# Nanobody swaps against a SAM-dependent methyltransferase

The nanobody covers a helix and its neighbouring loops on a SAM-dependent methyltransferase from Eubacteriales, a surface that mixes acidic, polar and hydrophobic side chains. Every structure and binding outcome here is a prediction, with no experimental measurement behind it.

Target sequence: MSDLEQKFLQEVTNKAAEAKLICGWDGAHFLAFLQKRGPARAMAEQARRGAVSEAFDRLAAKGRLDLSPEAVASKNDYADLFDDEAVNFFLEVLCEKGYFTAG

Starting nanobody: EVQLVESGGGVVQPGRSLRLSCAASGFTFSKYMMHWVRQAPGKGLEWIGNIFTTGEPKYNPSLKSLVTISRDDSTNTLYLQMNSLRAEDTAIYYCARAAFRSDDPLTGFFQYWGKGTLVTVSS

Structure prediction before any mutation:
């Protein structure tokens, strides 16, 4: 696992802990999936299937999509981990839920 | 390579309507949401709206009643319809495809831009 993938996994792990406090989602199974497949591959596979993370809709309902793996994966810090189609999927699902304000 | 080419700008009188086009190439257009943004003279970028891969549009609330975004995946073309134009709508209009999110949503969110098309609303 690259240094960048380790950084991504750490941020997602930290945010999953906060998501558990906010909406009761236990991220252990999801985090194990990221570790087993590697975060870059795991997120790209979900994007190719058109699937969002298990907590996505709950976090959206709480106005806390900033805690979602999709929001983390869309950050410029991690641009080298994901191809354009995967990033477009993350941005599209976030935008559909109103995550991005005008401007 | 990704290319976006806007057209349809020009000088128009207040109260008129105008339709802008954006020709896309170098990527599978139907797989990407697309955006319109504008920049008035001396101002920052203003997001107009986007259109999802499903064809559903979303608009800046301040412009919602004035604009319609559409797409034609068979011709790889994005459209912006503007109605009841006023002097404050004078701007360079860009189509854009987002590549990533940054801390500066005005400059980092839209990595892929066209050259823009100038709309001047003047009597």
């Amino acid at each position: 696992m690259s240094d960048l993938e380790q950084k991504f996994l750490q941020e997602v792990t930290n945010k999953a802990a906060e998501a558990k406090l906010i909406c009761g989602w236990d991220g252990a199974h999801f985090l194990a999936f990221l570790q087993k497949r590697g975060p870059a591959r795991a997120m790209a596979e979900q994007a190719r299937r058109g699937a969002v993370s298990e907590a996505f809709d709950r976090l959206a309902a709480k106005g806390r999509l900033d805690l979602s793996p999709e929001a983390v994966a869309s950050k410029n810090d991690y641009a080298d981990l994901f191809d354009d189609e995967a990033v477009n999927f993350f941005l599209e699902v976030l935008c559909e839920k109103g995550y991005f304000t005008a401007g | 390579e990704v290319q976006l080419v806007e057209s349809g700008g020009g000088v128009v009188q207040p109260g008129r309507s105008l339709r802008l086009s954006c020709a896309a190439s170098g990527f599978t257009f139907s797989k990407y949401m697309m955006h319109w943004v504008r920049q008035a003279p001396g101002k920052g970028l203003e997001w107009i709206g986007n259109i999802f891969t499903t064809g559903e549009p979303k608009y800046n609330p301040s412009l919602k009643s004035l604009v319609t975004i559409s797409r034609d995946d068979s011709t790889n073309t994005l459209y912006l319809q503007m109605n009841s134009l006023r002097a404050e709508d004078t701007a360079i209009y860009y189509c854009a495809r987002a590549a990533f999110r940054s801390d500066d949503p005005l400059t980092g969110f839209f990595q892929y831009w066209g050259k823009g098309t100038l709309v001047t609303v003047s009597s």

Numbering runs sequentially along each chain and follows no antibody scheme. Each design applies its swaps to the parent sequence, meaning the best binder so far.

## 1. K31Y+F52V

Bottom line on K31Y+F52V: poorer predicted binding. In the parent sequence, Lys31 in CDR1 forms a salt bridge with target Glu85 and a backbone hydrogen bond to target Asn88. Phe52 in CDR2 lies against target Glu92, Cys95 and Glu96. Tyrosine lacks the positive charge and valine covers less surface, so either could be responsible, but the variant cannot be placed reliably on the target. Neither swap is kept.

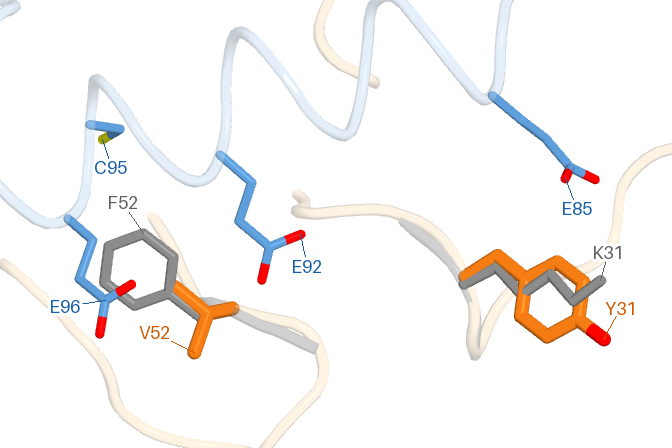
K31Y+F52V laid onto the parent pose near target Glu85, Glu92, Cys95 and Glu96, with old side chains gray, new ones orange and target residues blue. These views use one predicted model apiece and draw its polar contacts as dashes; the discussion ignores those that don't recur across predictions.

## 2. Y32T+F52P

In the Y32T+F52P variant, the binder's hold on the target is predicted to be weaker. Tyr32 in CDR1 rests on target Asp84, Glu85 and Asn88, while binder Phe52 covers the other end of that helix. The new contacts are uncertain. Losing both rings plausibly leaves the helix poorly covered, and proline may also distort CDR2. The parent sequence stays.

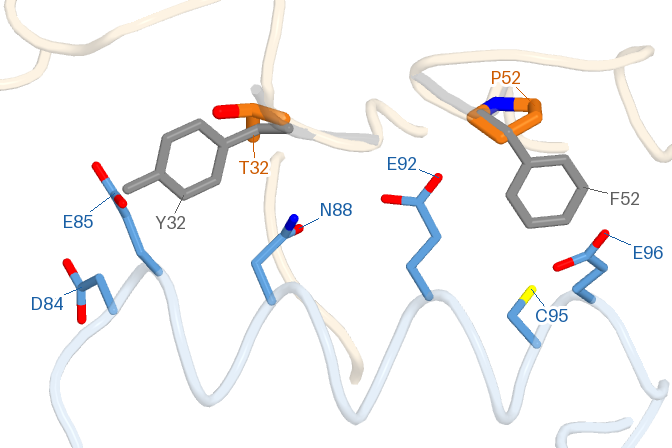
Y32T+F52P laid onto the parent pose, with target Asp84, Glu85, Asn88, Glu92, Cys95 and Glu96.

## 3. D104N

From what the model says, D104N likely enhances binding. Position 104 in CDR3 has no consistent target contact as either aspartate or asparagine, so contacts do not explain the gain. The swap removes a negative charge with little change in shape, which may ease the approach to an acidic surface. D104N enters the parent sequence.

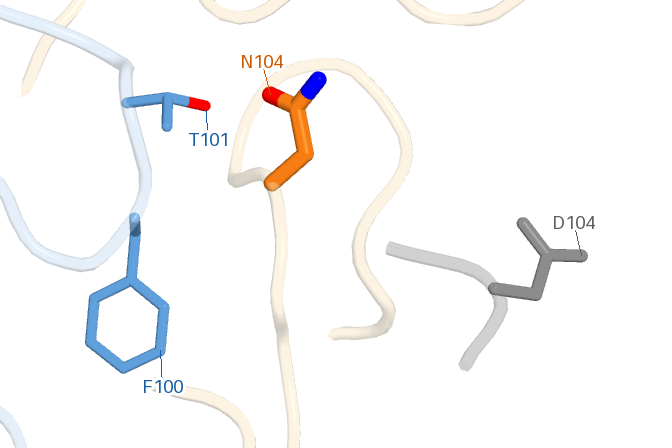
D104N near target Phe100 and Thr101, with the old binder laid onto the new pose.

## 4. F52I

Bottom line on F52I: much poorer predicted binding. The binder gives up the ring that covers target Glu92, Cys95 and Glu96, and no dependable bound arrangement emerges. Because this swap comes alone and isoleucine is also hydrophobic, it suggests that shape matters here: a flat ring can spread across the cysteine and the glutamates' carbon chains as a branched side chain cannot. Binder Phe52 stays.

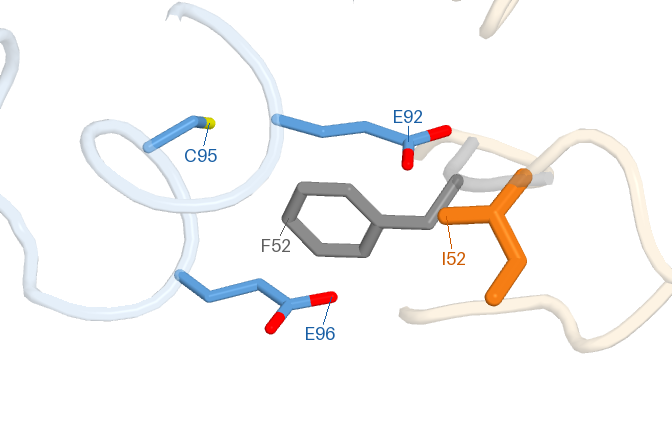
F52I beside target Glu92, Cys95 and Glu96.

## 5. N50W+F100I

In the N50W+F100I variant, the modelled hold on the target is far weaker. In the parent sequence, Asn50 in CDR2 only grazes target Cys95, and Phe100 in CDR3 sits against target Ala79 and Val87. Tryptophan may crowd the interface, or isoleucine may fit that hydrophobic patch poorly. With paired swaps and no trustworthy structure, the cause stays open. Both are dropped.

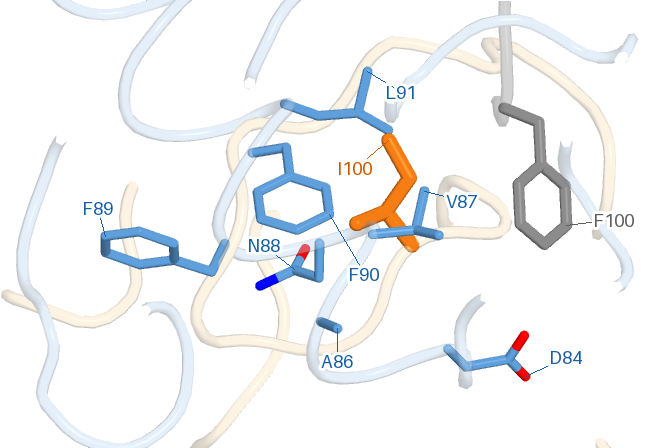
F100I laid onto the parent pose, near target Asp84, Val87, Asn88 and Leu91.

## 6. F100I+S102F

From what the model says, F100I+S102F likely diminishes binding sharply. Before these CDR3 swaps, binder Phe100 meets target Ala79 and Val87, and binder Ser102 brushes the target's own Phe100. Afterwards the placement is unclear. Two large losses now share F100I, which casts suspicion on it, although neither isolates it. The parent sequence is unchanged.

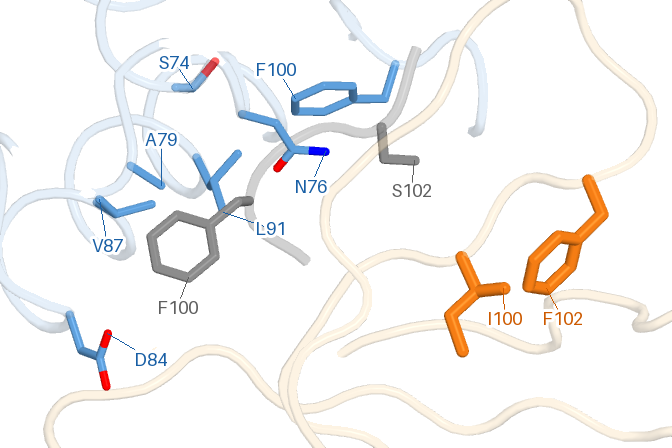
F100I+S102F laid onto the parent pose, near target Asn76, Ala79, Val87 and Phe100.

## 7. Y32L+T53R

Bottom line on Y32L+T53R: poorer computed binding. Binder Tyr32 covers target Asp84, Glu85 and Asn88, while Thr53 in CDR2 hydrogen-bonds to target Glu92 through both backbone and side chain. Arginine complements glutamate in charge, but may be too long for such a close fit. The lost ring at binder position 32 could equally be the cause, and the variant's contacts are unresolved. Neither swap carries forward.

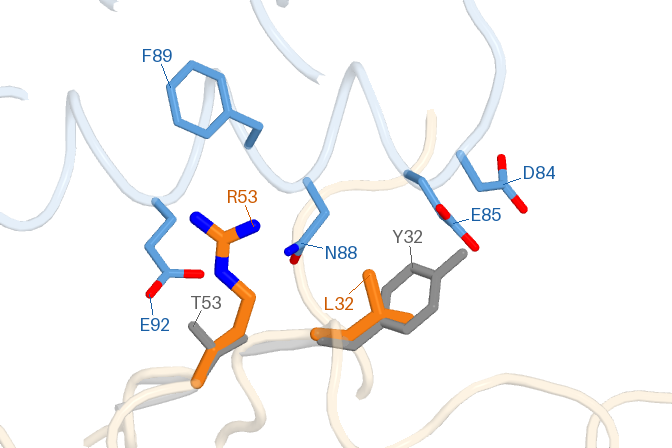
Y32L+T53R laid onto the parent pose, near target Asp84, Glu85, Asn88 and Glu92.

## 8. S102E+Q111A

In the S102E+Q111A variant, the binder's predicted hold is about the same. In CDR3, position 102 trades a glancing contact with target Phe100 for packing against target Asn76, which binder Phe100 now also reaches. Binder position 111 loses its faint contact with target Asp84. These changes may offset one another or simply matter little, and the swaps are not adopted.

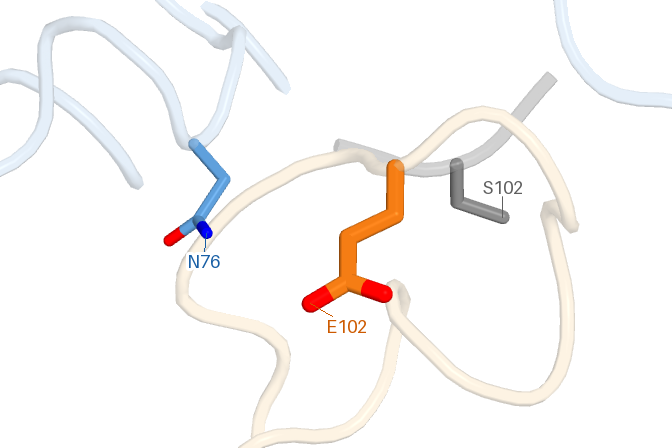
S102E beside target Asn76, with the old binder laid onto the new pose.

## 9. M33R+K58S+P105V

From what the model says, M33R+K58S+P105V likely weakens binding greatly. Met33 in CDR1 nestles against target Leu91, Glu92 and Cys95, with a backbone hydrogen bond to target Asn88. Lys58 in CDR2 hydrogen-bonds to the backbone of target Cys95, while Pro105 in CDR3 has no lasting contact.

The variant has no reliable bound structure. Arginine may put charge in a partly hydrophobic spot, serine is probably too short for the lysine's bond, and valine may loosen the loop. All three are discarded.

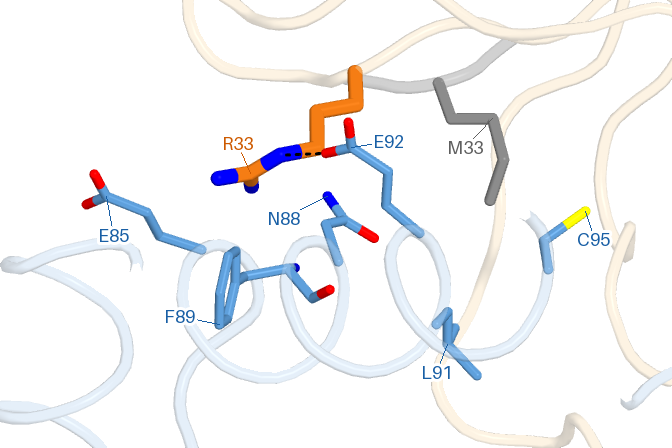
M33R among target Asn88, Leu91, Glu92 and Cys95.

## 10. T53S+L106I

Bottom line on T53S+L106I: improved predicted binding. Binder Ser53 keeps both backbone and side-chain hydrogen bonds to target Glu92 while giving up threonine's packing against it. The backbone of binder Met33 now bonds to that glutamate too, perhaps because the missing methyl group leaves it room to settle. Position 106 in CDR3 has no stable contact before or after, though an indirect contribution is possible. Both swaps join the parent sequence.

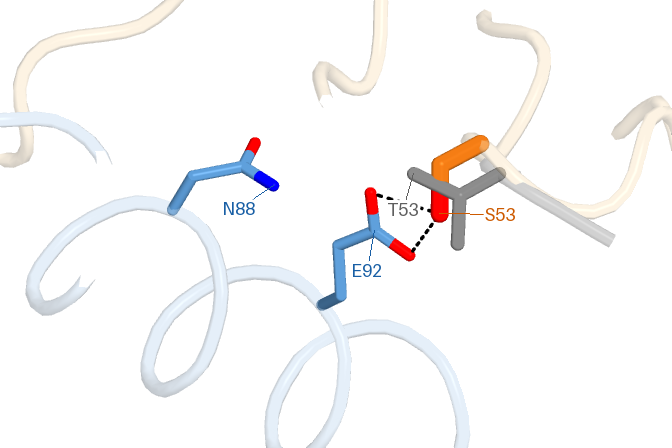
T53S beside target Asn88 and Glu92.

## 11. R101A+F109I

In the R101A+F109I variant, the computed hold on the target is stronger. In the parent's CDR3, Arg101 leans on target Asn76. Binder Ala101 instead makes backbone-to-backbone hydrogen bonds with target Ser74 and Asn76 and fits against target Ser74 and Phe100. Binder Ile109 keeps its predecessor's contact with target Phe100.

Binder Ile106 now reaches that same ring and pairs its backbone with target Thr101. The smaller side chains may let CDR3 lie closer to the target, though the credit cannot be divided between them. Both are kept.

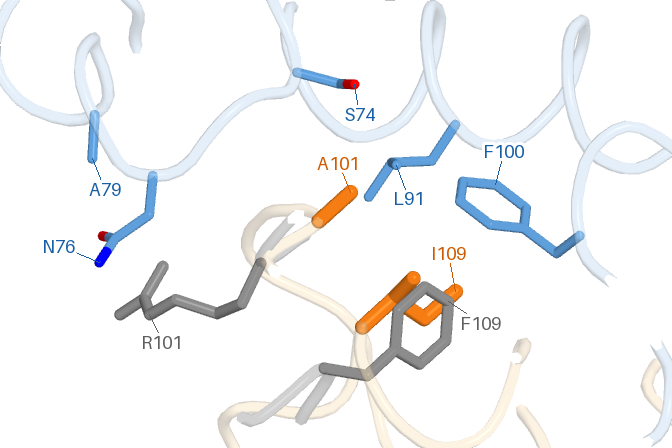
R101A+F109I with target Ser74, Asn76, Ala79, Leu91 and Phe100.

## 12. R97W+F100N

From what the model says, R97W+F100N likely reduces binding severely. In CDR3, Arg97 forms a salt bridge with target Asp84, and binder Phe100 rests against target Asn76. Tryptophan cannot replace the charge pair, and asparagine offers less packing surface than a ring. Either loss could explain why the variant finds no convincing placement. The parent sequence stands.

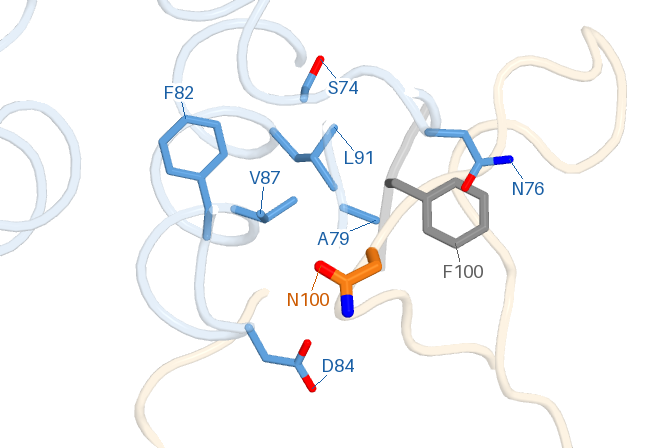
F100N laid onto the parent pose, near target Asn76, Ala79, Asp84 and Val87.

## 13. K31N+F100L

Bottom line on K31N+F100L: much poorer expected binding. Neutral asparagine cannot reproduce the salt bridge from binder Lys31 to target Glu85. Leucine keeps binder position 100 hydrophobic but removes the flat face that meets target Asn76. The new contacts cannot be read with confidence, so the charge, the ring or both may matter. Neither swap is retained.

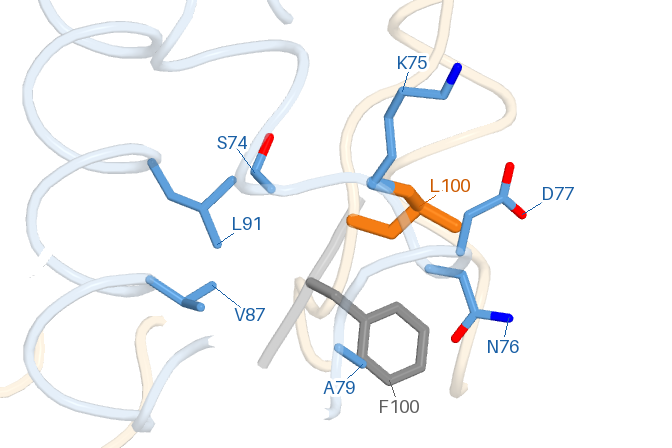
F100L near target Ser74, Asn76, Ala79 and Val87.

## 14. Y32K+F100W+A101H

In the Y32K+F100W+A101H variant, the predicted hold is far weaker. In the parent sequence, Tyr32 covers target Asp84, Glu85 and Asn88 and hydrogen-bonds to that glutamate's backbone. Binder Phe100 and Ala101 lie against target Asn76 and Ser74, respectively. The variant's arrangement is uncertain, but lysine may replace the ring poorly despite its favorable charge, and tryptophan or histidine may push the paired backbones apart. All three are set aside.

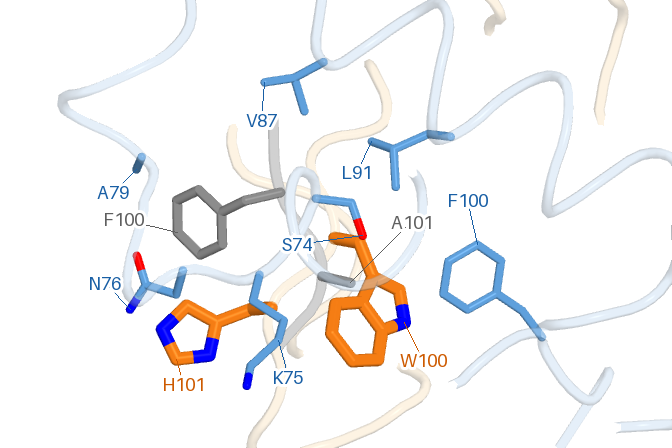
F100W+A101H laid onto the parent pose, near target Ser74, Asn76 and Phe100.

## 15. Y32R+S53Y

From what the model says, Y32R+S53Y likely diminishes binding by a wide margin. Arginine replaces the binder ring that lies over target Asp84, Glu85 and Asn88. At binder position 53, tyrosine retains a hydroxyl but probably holds it too far out to copy serine's bond to target Glu92. No dependable structure is available to check either explanation, and the parent sequence remains.

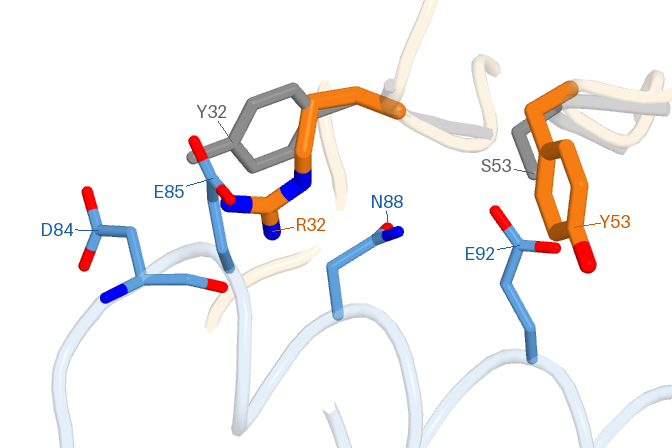
Y32R+S53Y laid onto the parent pose, with target Asp84, Glu85, Asn88 and Glu92.

## 16. Y32F+A99G+F100Y

Bottom line on Y32F+A99G+F100Y: improved modelled binding. Binder Phe32 still covers target Asp84, Glu85 and Asn88, so tyrosine's lost hydrogen bond appears dispensable. In CDR3, Gly99 skims target Val87 and Leu91 as alanine does, and binder Tyr100 keeps a ring against target Asn76. Binder Ile106 gains packing against target Thr101. Glycine may help the loop adjust, but the contacts explain little and single out no swap. All three carry forward.

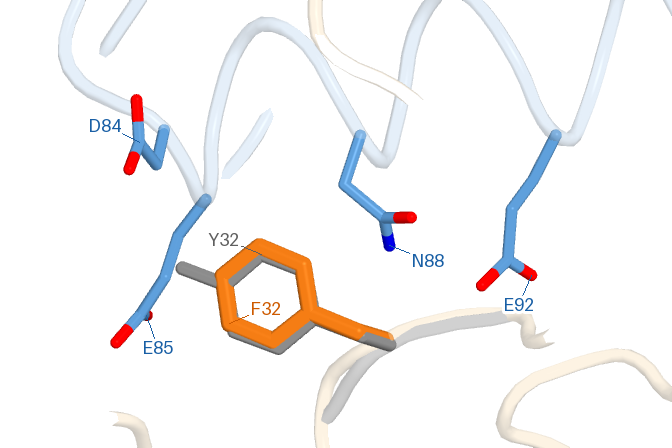
Y32F beside target Asp84, Glu85, Asn88 and Glu92.

## 17. F32I+F52Y

In the F32I+F52Y variant, the binder's hold is predicted to be much weaker. Binder Ile32 retains target Asn88 but loses target Asp84 and Glu85. Binder Tyr52 still lies on target Glu92 and hydrogen-bonds to the backbone of target Glu96, but no longer packs against that residue or target Cys95.

The whole binder shifts. Its Tyr100 reaches target Ala79, but its Lys31 loses the salt bridge to target Glu85, and its Met33 and Asn104 lose backbone hydrogen bonds to target Glu92 and Thr101, respectively. These losses seem to outweigh the new contacts, and neither swap is kept.

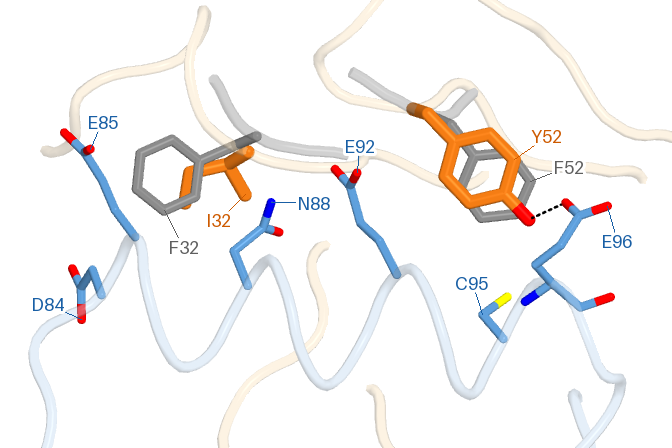
F32I+F52Y with target Asp84, Glu85, Asn88, Glu92, Cys95 and Glu96.

## The resulting sequence

Design 16 is the best overall, carrying Y32F+T53S+A99G+F100Y+R101A+D104N+L106I+F109I. Its predicted binding is far better than that of the starting nanobody, and its interface is modelled with confidence.

Final nanobody: EVQLVESGGGVVQPGRSLRLSCAASGFTFSKFMMHWVRQAPGKGLEWIGNIFSTGEPKYNPSLKSLVTISRDDSTNTLYLQMNSLRAEDTAIYYCARAGYASDNPITGIFQYWGKGTLVTVSS

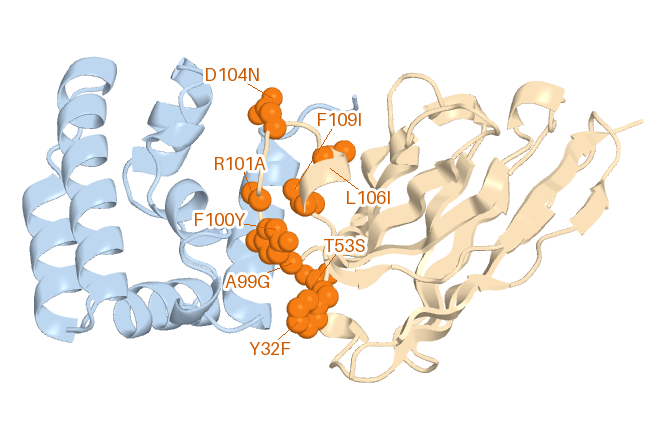
The whole final complex, with the target pale blue, the binder pale orange and side chains that differ from the start as orange spheres.

## What this target wants from a binder

Along the target helix, the predictions favor an aromatic ring at binder position 32 and phenylalanine at 52, where even isoleucine alone is costly. A small hydroxyl side chain at binder position 53 suits target Glu92. The favored design also keeps binder Lys31 and Arg97 paired with target Glu85 and Asp84, binder Met33 over target Leu91 and Cys95, and binder Lys58 bonded to that cysteine's backbone. These four are changed only alongside other swaps, so their individual importance is inferred. Framework Trp47, which meets target Ala102, is never varied.

In CDR3, the predictions favor phenylalanine or tyrosine at 100, small residues at 99 and 101, neutral asparagine at 104, and isoleucines at 106 and 109. This combination packs around target Phe100 and pairs the binder's backbone with target Ser74 and Thr101.

The predictions disfavor designs that remove the rings at binder positions 32, 52 or 100, give up the salt bridges, or put bulky residues at 53. Although the helix is acidic, every design that adds a positive charge at binder position 32, 33 or 53 has poorer predicted binding. Most of this evidence comes from combined swaps, but it suggests that close fit counts for more here than added charge.